Student: How does a binder grip a surface where exposed hydrophobic side chains sit among charges of both signs? That is the problem at this site on a WG repeat-containing protein from Psychrobacter pygoscelis.

The target sequence, possibly a single domain, is MVDLSAYDEIRPVSEELLAAKRDGKWGYLNTKGEEAIDFKYDEAKKFIFSGKARVGITDNSNDYRSFIMNKEGEEVDWQPSD

The starting 73-residue minibinder is SNYNYVDAEDVDTALDMIMDTKKATPRARRRARRLSRRTMRLLAKGSPKAMRRAVRTFKRLDALLDRVLAGNN

Predicted complex (target, then binder):
Amino acid sequence: MVDLSAYDEIRPVSEELLAAKRDGKWGYLNTKGEEAIDFKYDEAKKFIFSGKARVGITDNSNDYRSFIMNKEGEEVDWQPSD
Amino acid sequence: SNYNYVDAEDVDTALDMIMDTKKATPRARRRARRLSRRTMRLLAKGSPKAMRRAVRTFKRLDALLDRVLAGNN
Repeated sequence: MVDLSAYDEIRPVSEELLAAKRDGKWGYLNTKGEEAIDFKYDEAKKFIFSGKARVGITDNSNDYRSFIMNKEGEEVDWQPSD
Repeated sequence: SNYNYVDAEDVDTALDMIMDTKKATPRARRRARRLSRRTMRLLAKGSPKAMRRAVRTFKRLDALLDRVLAGNN
């Protein structure tokens, strides 16, 4: 069971991963409560059936970037319309 | 992983991934909208039978996403 007091927000488990927010940044925990994907995202959606999640990050130049990643935290070739 | 339920966020997420990529053809976008609407109607019914059908219908939307990302749409 994940200790809810350590996180600003936790979303329900999906595809064996939980989106969690700590110190204003999103990452993902496994079902044992261990960090699976680094806490560095400004927005993080839950993983859907195919093992993909949409995330967003703002870089040091305030450029916001959204992409899809797999359960290993790797960006997939999504090519957003914008 | 073995998923036994779907909610509206799942549907919206998969649909947005398909609709917001240059890789999706007009045909794939139409199919995604149809599957999304069907899944959402089943979720609104909420009966155990409707929920099982919603999961099956969502799996088709999810599979379409895989094909779109692979360029097979």

Tutor: It has to cover the greasy patches while giving nearby polar groups suitable partners. All structures and binding effects here are computed predictions, with no experimental measurements. Each variant is compared with the template, meaning the best design so far.

Student: Would M17Q, in the binder's first helix, be predicted to mature affinity?

Tutor: No, predicted affinity erodes severely. M17 nestles among the target's I48, K52, A53, R54 and I68, and hydrogen-bonds through its backbone to W78. With glutamine, no reliable bound arrangement emerges. A polar amide probably suits this largely hydrocarbon niche poorly.

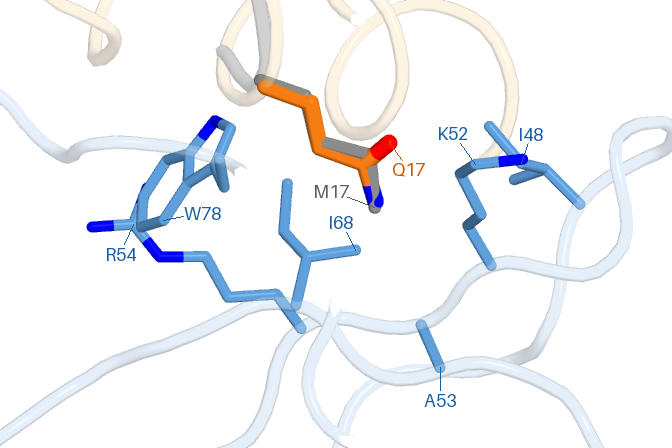
M17Q near the target's I48, K52, A53, R54, I68 and W78, with the old side chain gray, the new one orange and target residues blue. These views use one predicted model apiece and draw its polar contacts as dashes; the text goes by what most predictions agree on, which may be fewer bonds.

Student: Does T13A, a helical turn earlier, leave predicted binding better or worse?

Tutor: Worse. Threonine rests against the target's I48, and with alanine the binder's placement becomes uncertain. A lone methyl may be too small to support this part of the interface.

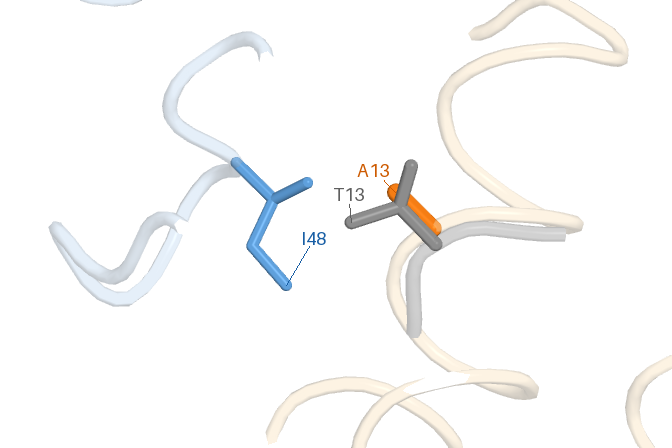
T13A beside the target's I48.

Student: Which direction does predicted binding move with T13N?

Tutor: Upward, so this becomes the template. Asparagine only brushes the target's K45, K46 and I48. Elsewhere, the binder's T21 gains a hydrogen bond to D77, L65 meets K52 and L69 meets I68, while M17 and D20 lose contacts with the target's tail. The benefit may come from how the whole binder settles.

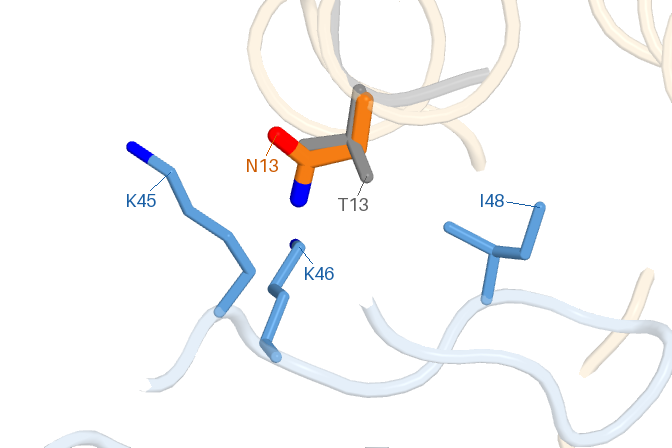
T13N with the target's K45, K46 and I48.

Student: Would M17D count as affinity-maturing in the predictions?

Tutor: No, it is far worse. Methionine's contacts with the target's I48, K52, A53 and I68 give way to a complex that cannot be modelled with confidence. Despite the positive charges nearby, both polar replacements fare badly, suggesting that hydrophobic bulk is what counts here.

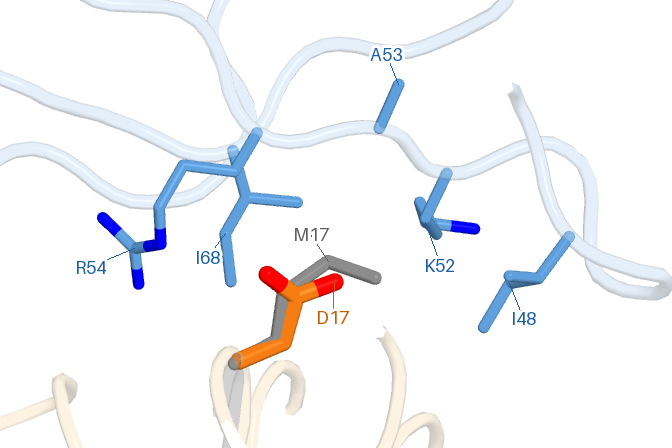
M17D laid onto the earlier design's pose, near the target's I48, K52, A53, R54 and I68.

Student: Is Y3K, in the binder's opening loop, expected to bind better or worse?

Tutor: Better, and it is carried forward. Tyrosine simply leans on the target's F49. Lysine keeps that contact, hydrogen-bonds to the F49 backbone and forms a salt bridge with E15, although the binder's K23 loses its bridge to D77. Lysine's hydrocarbon stem and charged tip seem to suit a ring with an acid nearby.

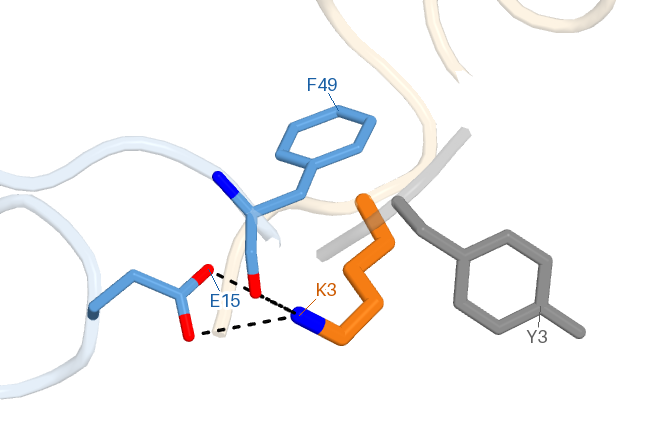
Y3K with the target's E15 and F49.

Student: Where does K3G take computed binding?

Tutor: Downward. Glycine loses the bridge to the target's E15 and the hydrogen bond to F49, which it now hardly reaches. That supports a role for the lysine side chain itself.

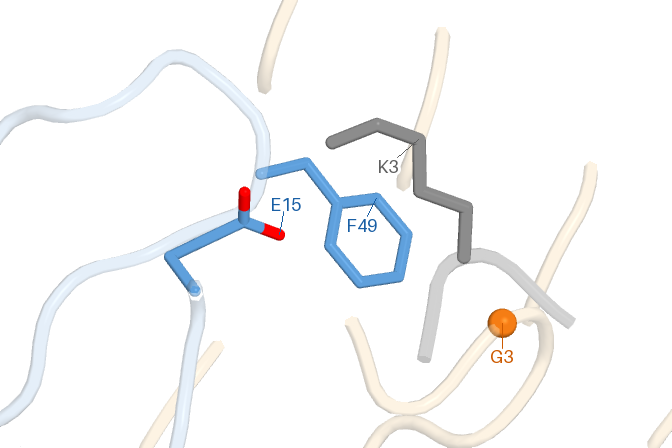
K3G with the target's E15 and F49.

Student: Would D10S, in the first helix, be expected to mature affinity?

Tutor: Yes, predicted affinity rises, and S10 joins the template. A salt bridge to the target's K46 becomes a hydrogen bond, and the binder's K3 loses its bond to the F49 backbone. Those contacts don't explain the gain. Possibly a second acid is unnecessary, since the binder's D7 already pairs with K46.

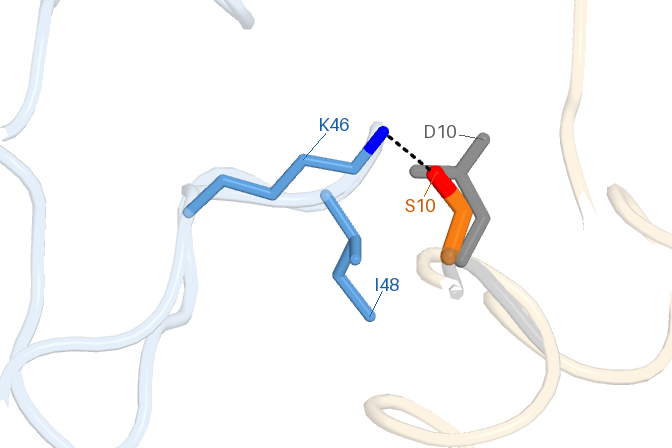
D10S near the target's K46 and I48.

Student: Does D62E, in the third helix, make modelled binding better or worse?

Tutor: Worse. Aspartate lies against the target's F49 and S50, hydrogen-bonding to the serine's side chain and backbone. Glutamate keeps all that and also reaches I48 and the F49 backbone, but the binder's S1 loses its bond to E16. The longer acid may shift the fit, so extra contacts need not mean improvement.

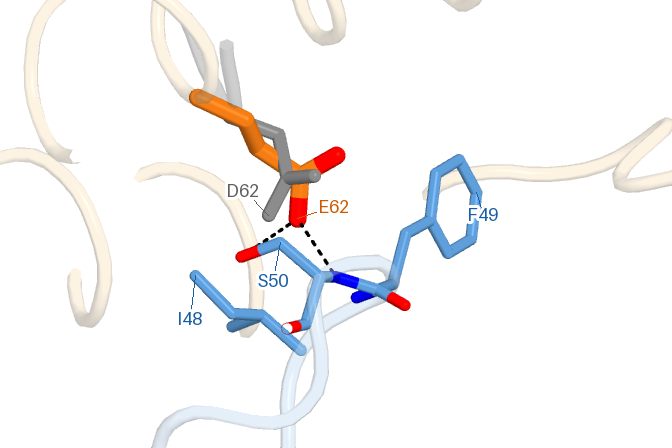
D62E with the target's I48, F49 and S50.

Student: Which way does the prediction go with Y5L?

Tutor: Down. In the opening loop, tyrosine only grazes the target's F49, and leucine makes no lasting contact. The binder's N4 and V6 now touch F49, while S1 lets go of E15 and E16, which suggests a rearranged loop.

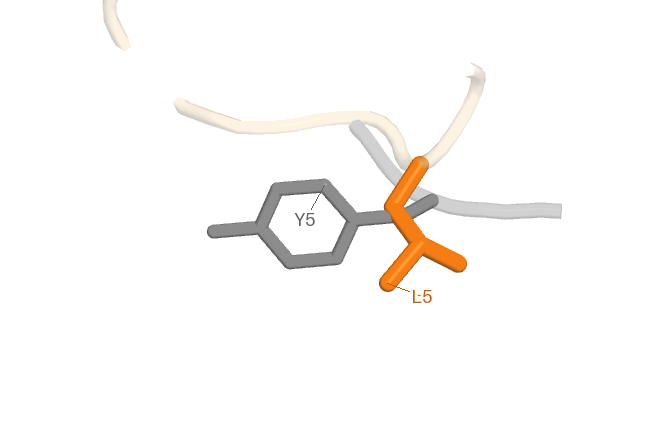
Y5L, with no target residue close enough to be drawn.

Student: Would K3E be a maturing mutation?

Tutor: No, predicted affinity erodes. The bridge to the target's E15 disappears, contact with F49 becomes faint, and the binder's S1 loses its hydrogen bond to E15. Its K23 regains the D77 bridge, but that does not compensate. Repulsion between the two glutamates is a plausible cause.

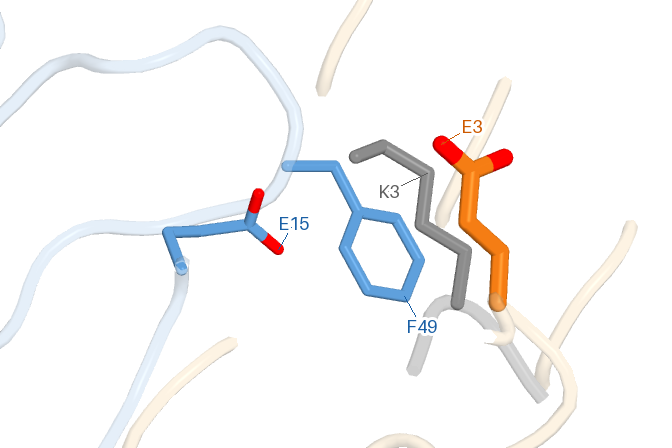
K3E with the target's E15 and F49.

Student: Does Y5I come out better or worse than the template?

Tutor: Worse in predicted binding. Isoleucine gives up tyrosine's light touch on the target's F49, and the binder loses both the S1 hydrogen bonds to E15 and E16 and the K3 bridge to E15. Since leucine also disturbs this end of the chain, Y5 probably helps hold the loop in shape.

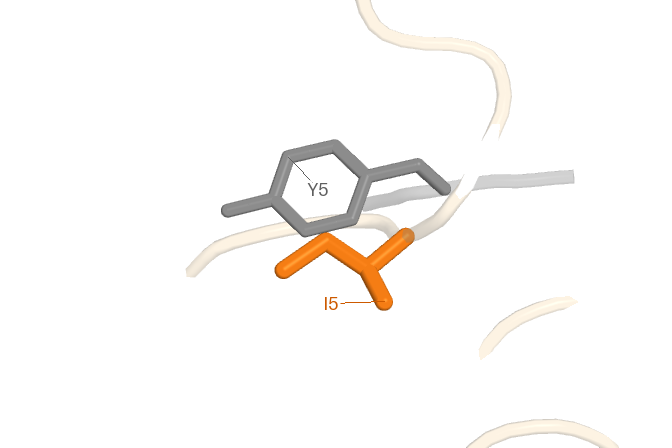
Y5I, with no target residue near enough to show.

Student: In which direction does D7Y, just before the first helix, move binding?

Tutor: Sharply downward, in the prediction. Aspartate bridges to the target's K46, whereas tyrosine merely skims F49. The binder's E9 and V6 pick up K46, but S1 leaves E15 and E16. Unlike the bridge at position 10, this one appears hard to spare, though the ring's bulk may also contribute.

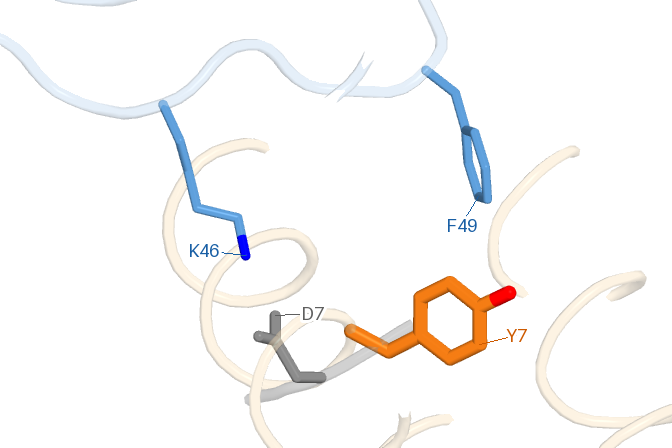
D7Y with the target's K46 and F49.

Student: Would L65D, in the third helix, improve computed affinity?

Tutor: No, it falls steeply. Leucine lies against the target's K52, and aspartate leaves no trustworthy model of the complex. An acid beside lysine sounds attractive, but leucine probably covers the lysine's hydrocarbon stem, while the binder's D66 already serves the charged tip.

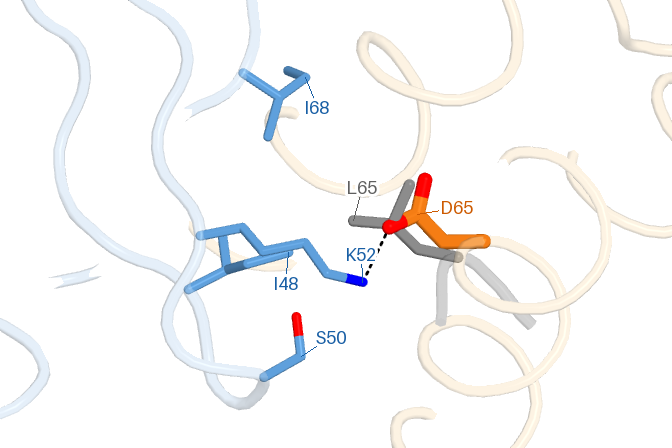
L65D near the target's I48, S50, K52 and I68.

Student: Is predicted binding better or worse with L69I, a turn further on?

Tutor: Better, making it the new template. Isoleucine stays against the target's K52 and trades I68 for V76. The binder's D16 gains a bridge to R54, and M17 and D20 recover contacts with W78, while the M17 contact with A53 and the T21 bond to D77 go. The different branching may seat the first helix more favorably.

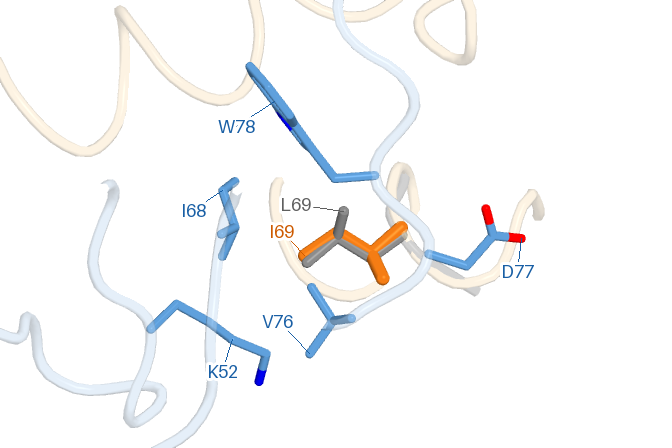
L69I with the target's K52, I68, V76, D77 and W78.

Student: Where does modelled binding go with T21L, in the loop after the first helix?

Tutor: Downward. Threonine touches the target's W78 and hydrogen-bonds to the backbone of W78 and Q79. Leucine has no hydroxyl and lies against I68 and D77 instead. The binder also loses the D16 bridge to R54 and the M17 and D20 contacts with W78. Threonine seems to keep the target's tail in place.

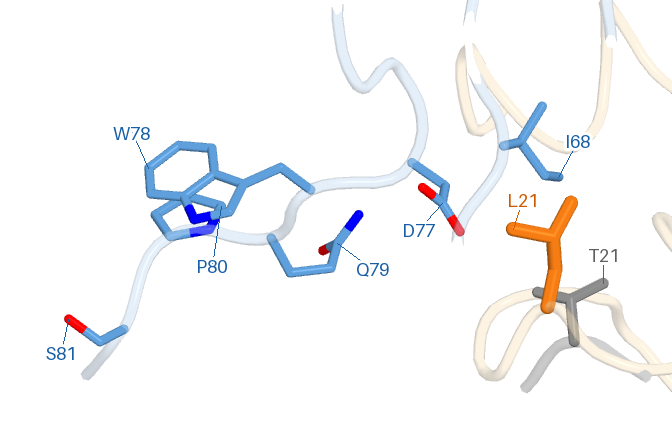
T21L near the target's I68 and residues D77 through S81.

Student: Would K59R, in the third helix, mature affinity?

Tutor: No, predicted affinity stays about flat, and the template keeps lysine. Both side chains rest on the target's F49, and arginine finds no new partner. Either long stem apparently serves.

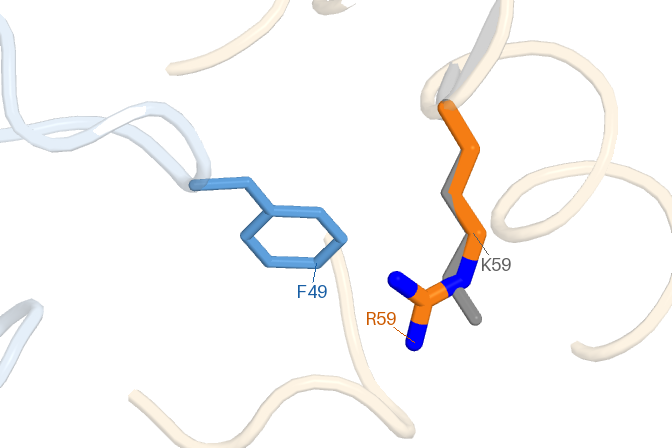
K59R beside the target's F49.

Student: Does the loop mutation K22A leave predicted binding better or worse?

Tutor: Far worse. K22 makes a backbone-to-backbone hydrogen bond with the target's Q79, and with alanine the bound position is no longer dependable. Alanine could make the same bond, so the contacts don't explain the loss. Lysine might influence the loop's shape or attract the acidic tail.

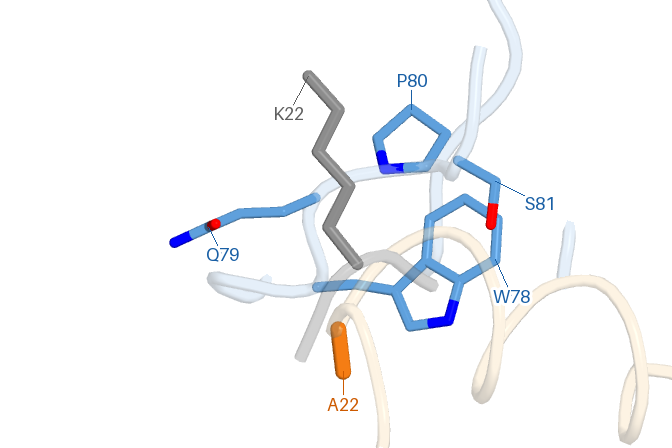
K22A laid onto the earlier design's pose, near the target's W78, Q79, P80 and S81.

Student: Which design is best overall?

Tutor: The one carrying Y3K+D10S+T13N+L69I. It is predicted to bind far better than the start, with a confidently modelled interface.

Its sequence is SNKNYVDAESVDNALDMIMDTKKATPRARRRARRLSRRTMRLLAKGSPKAMRRAVRTFKRLDALLDRVIAGNN

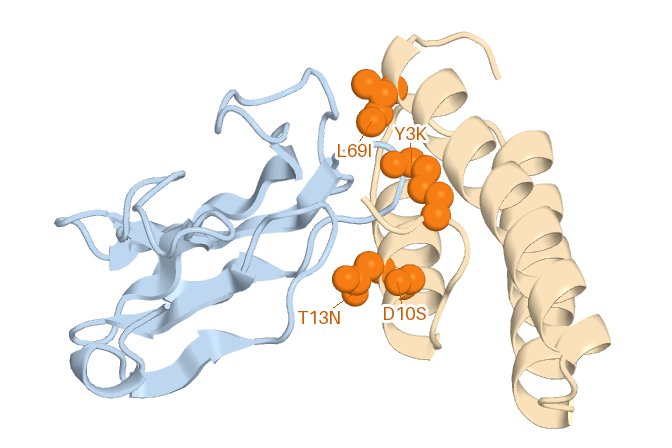
The whole final complex, with the target pale blue, the binder pale orange and side chains that differ from the start as orange spheres.

Student: So what does this target want from a binder?

Tutor: The predictions favor hydrophobic side chains at the center: M17 among the target's I48, K52, R54 and I68, with L65 and I69 along K52. The target's F49 is covered by the binder's F58, a lysine or arginine at 59, and the short acid D62, which also bonds to S50.

Around that center, they favor the binder's K3 facing E15, D7 and a neutral S10 facing K46, and N13 beside K45. Its D16 and D20 pair with R54, and D66 with K52, though these acids are not varied. Y5 appears to support the opening loop, while T21 and K22 hold the backbone of the target's tail.

They disfavor polar replacements at 17, an acid at 3 or 65, a longer acid at 62, and trimming 3, 13 or 22 to a minimal residue. They also argue against branched hydrocarbons at 5 or 21 and tyrosine at 7, where the existing side chains seem to keep the loops positioned against the target.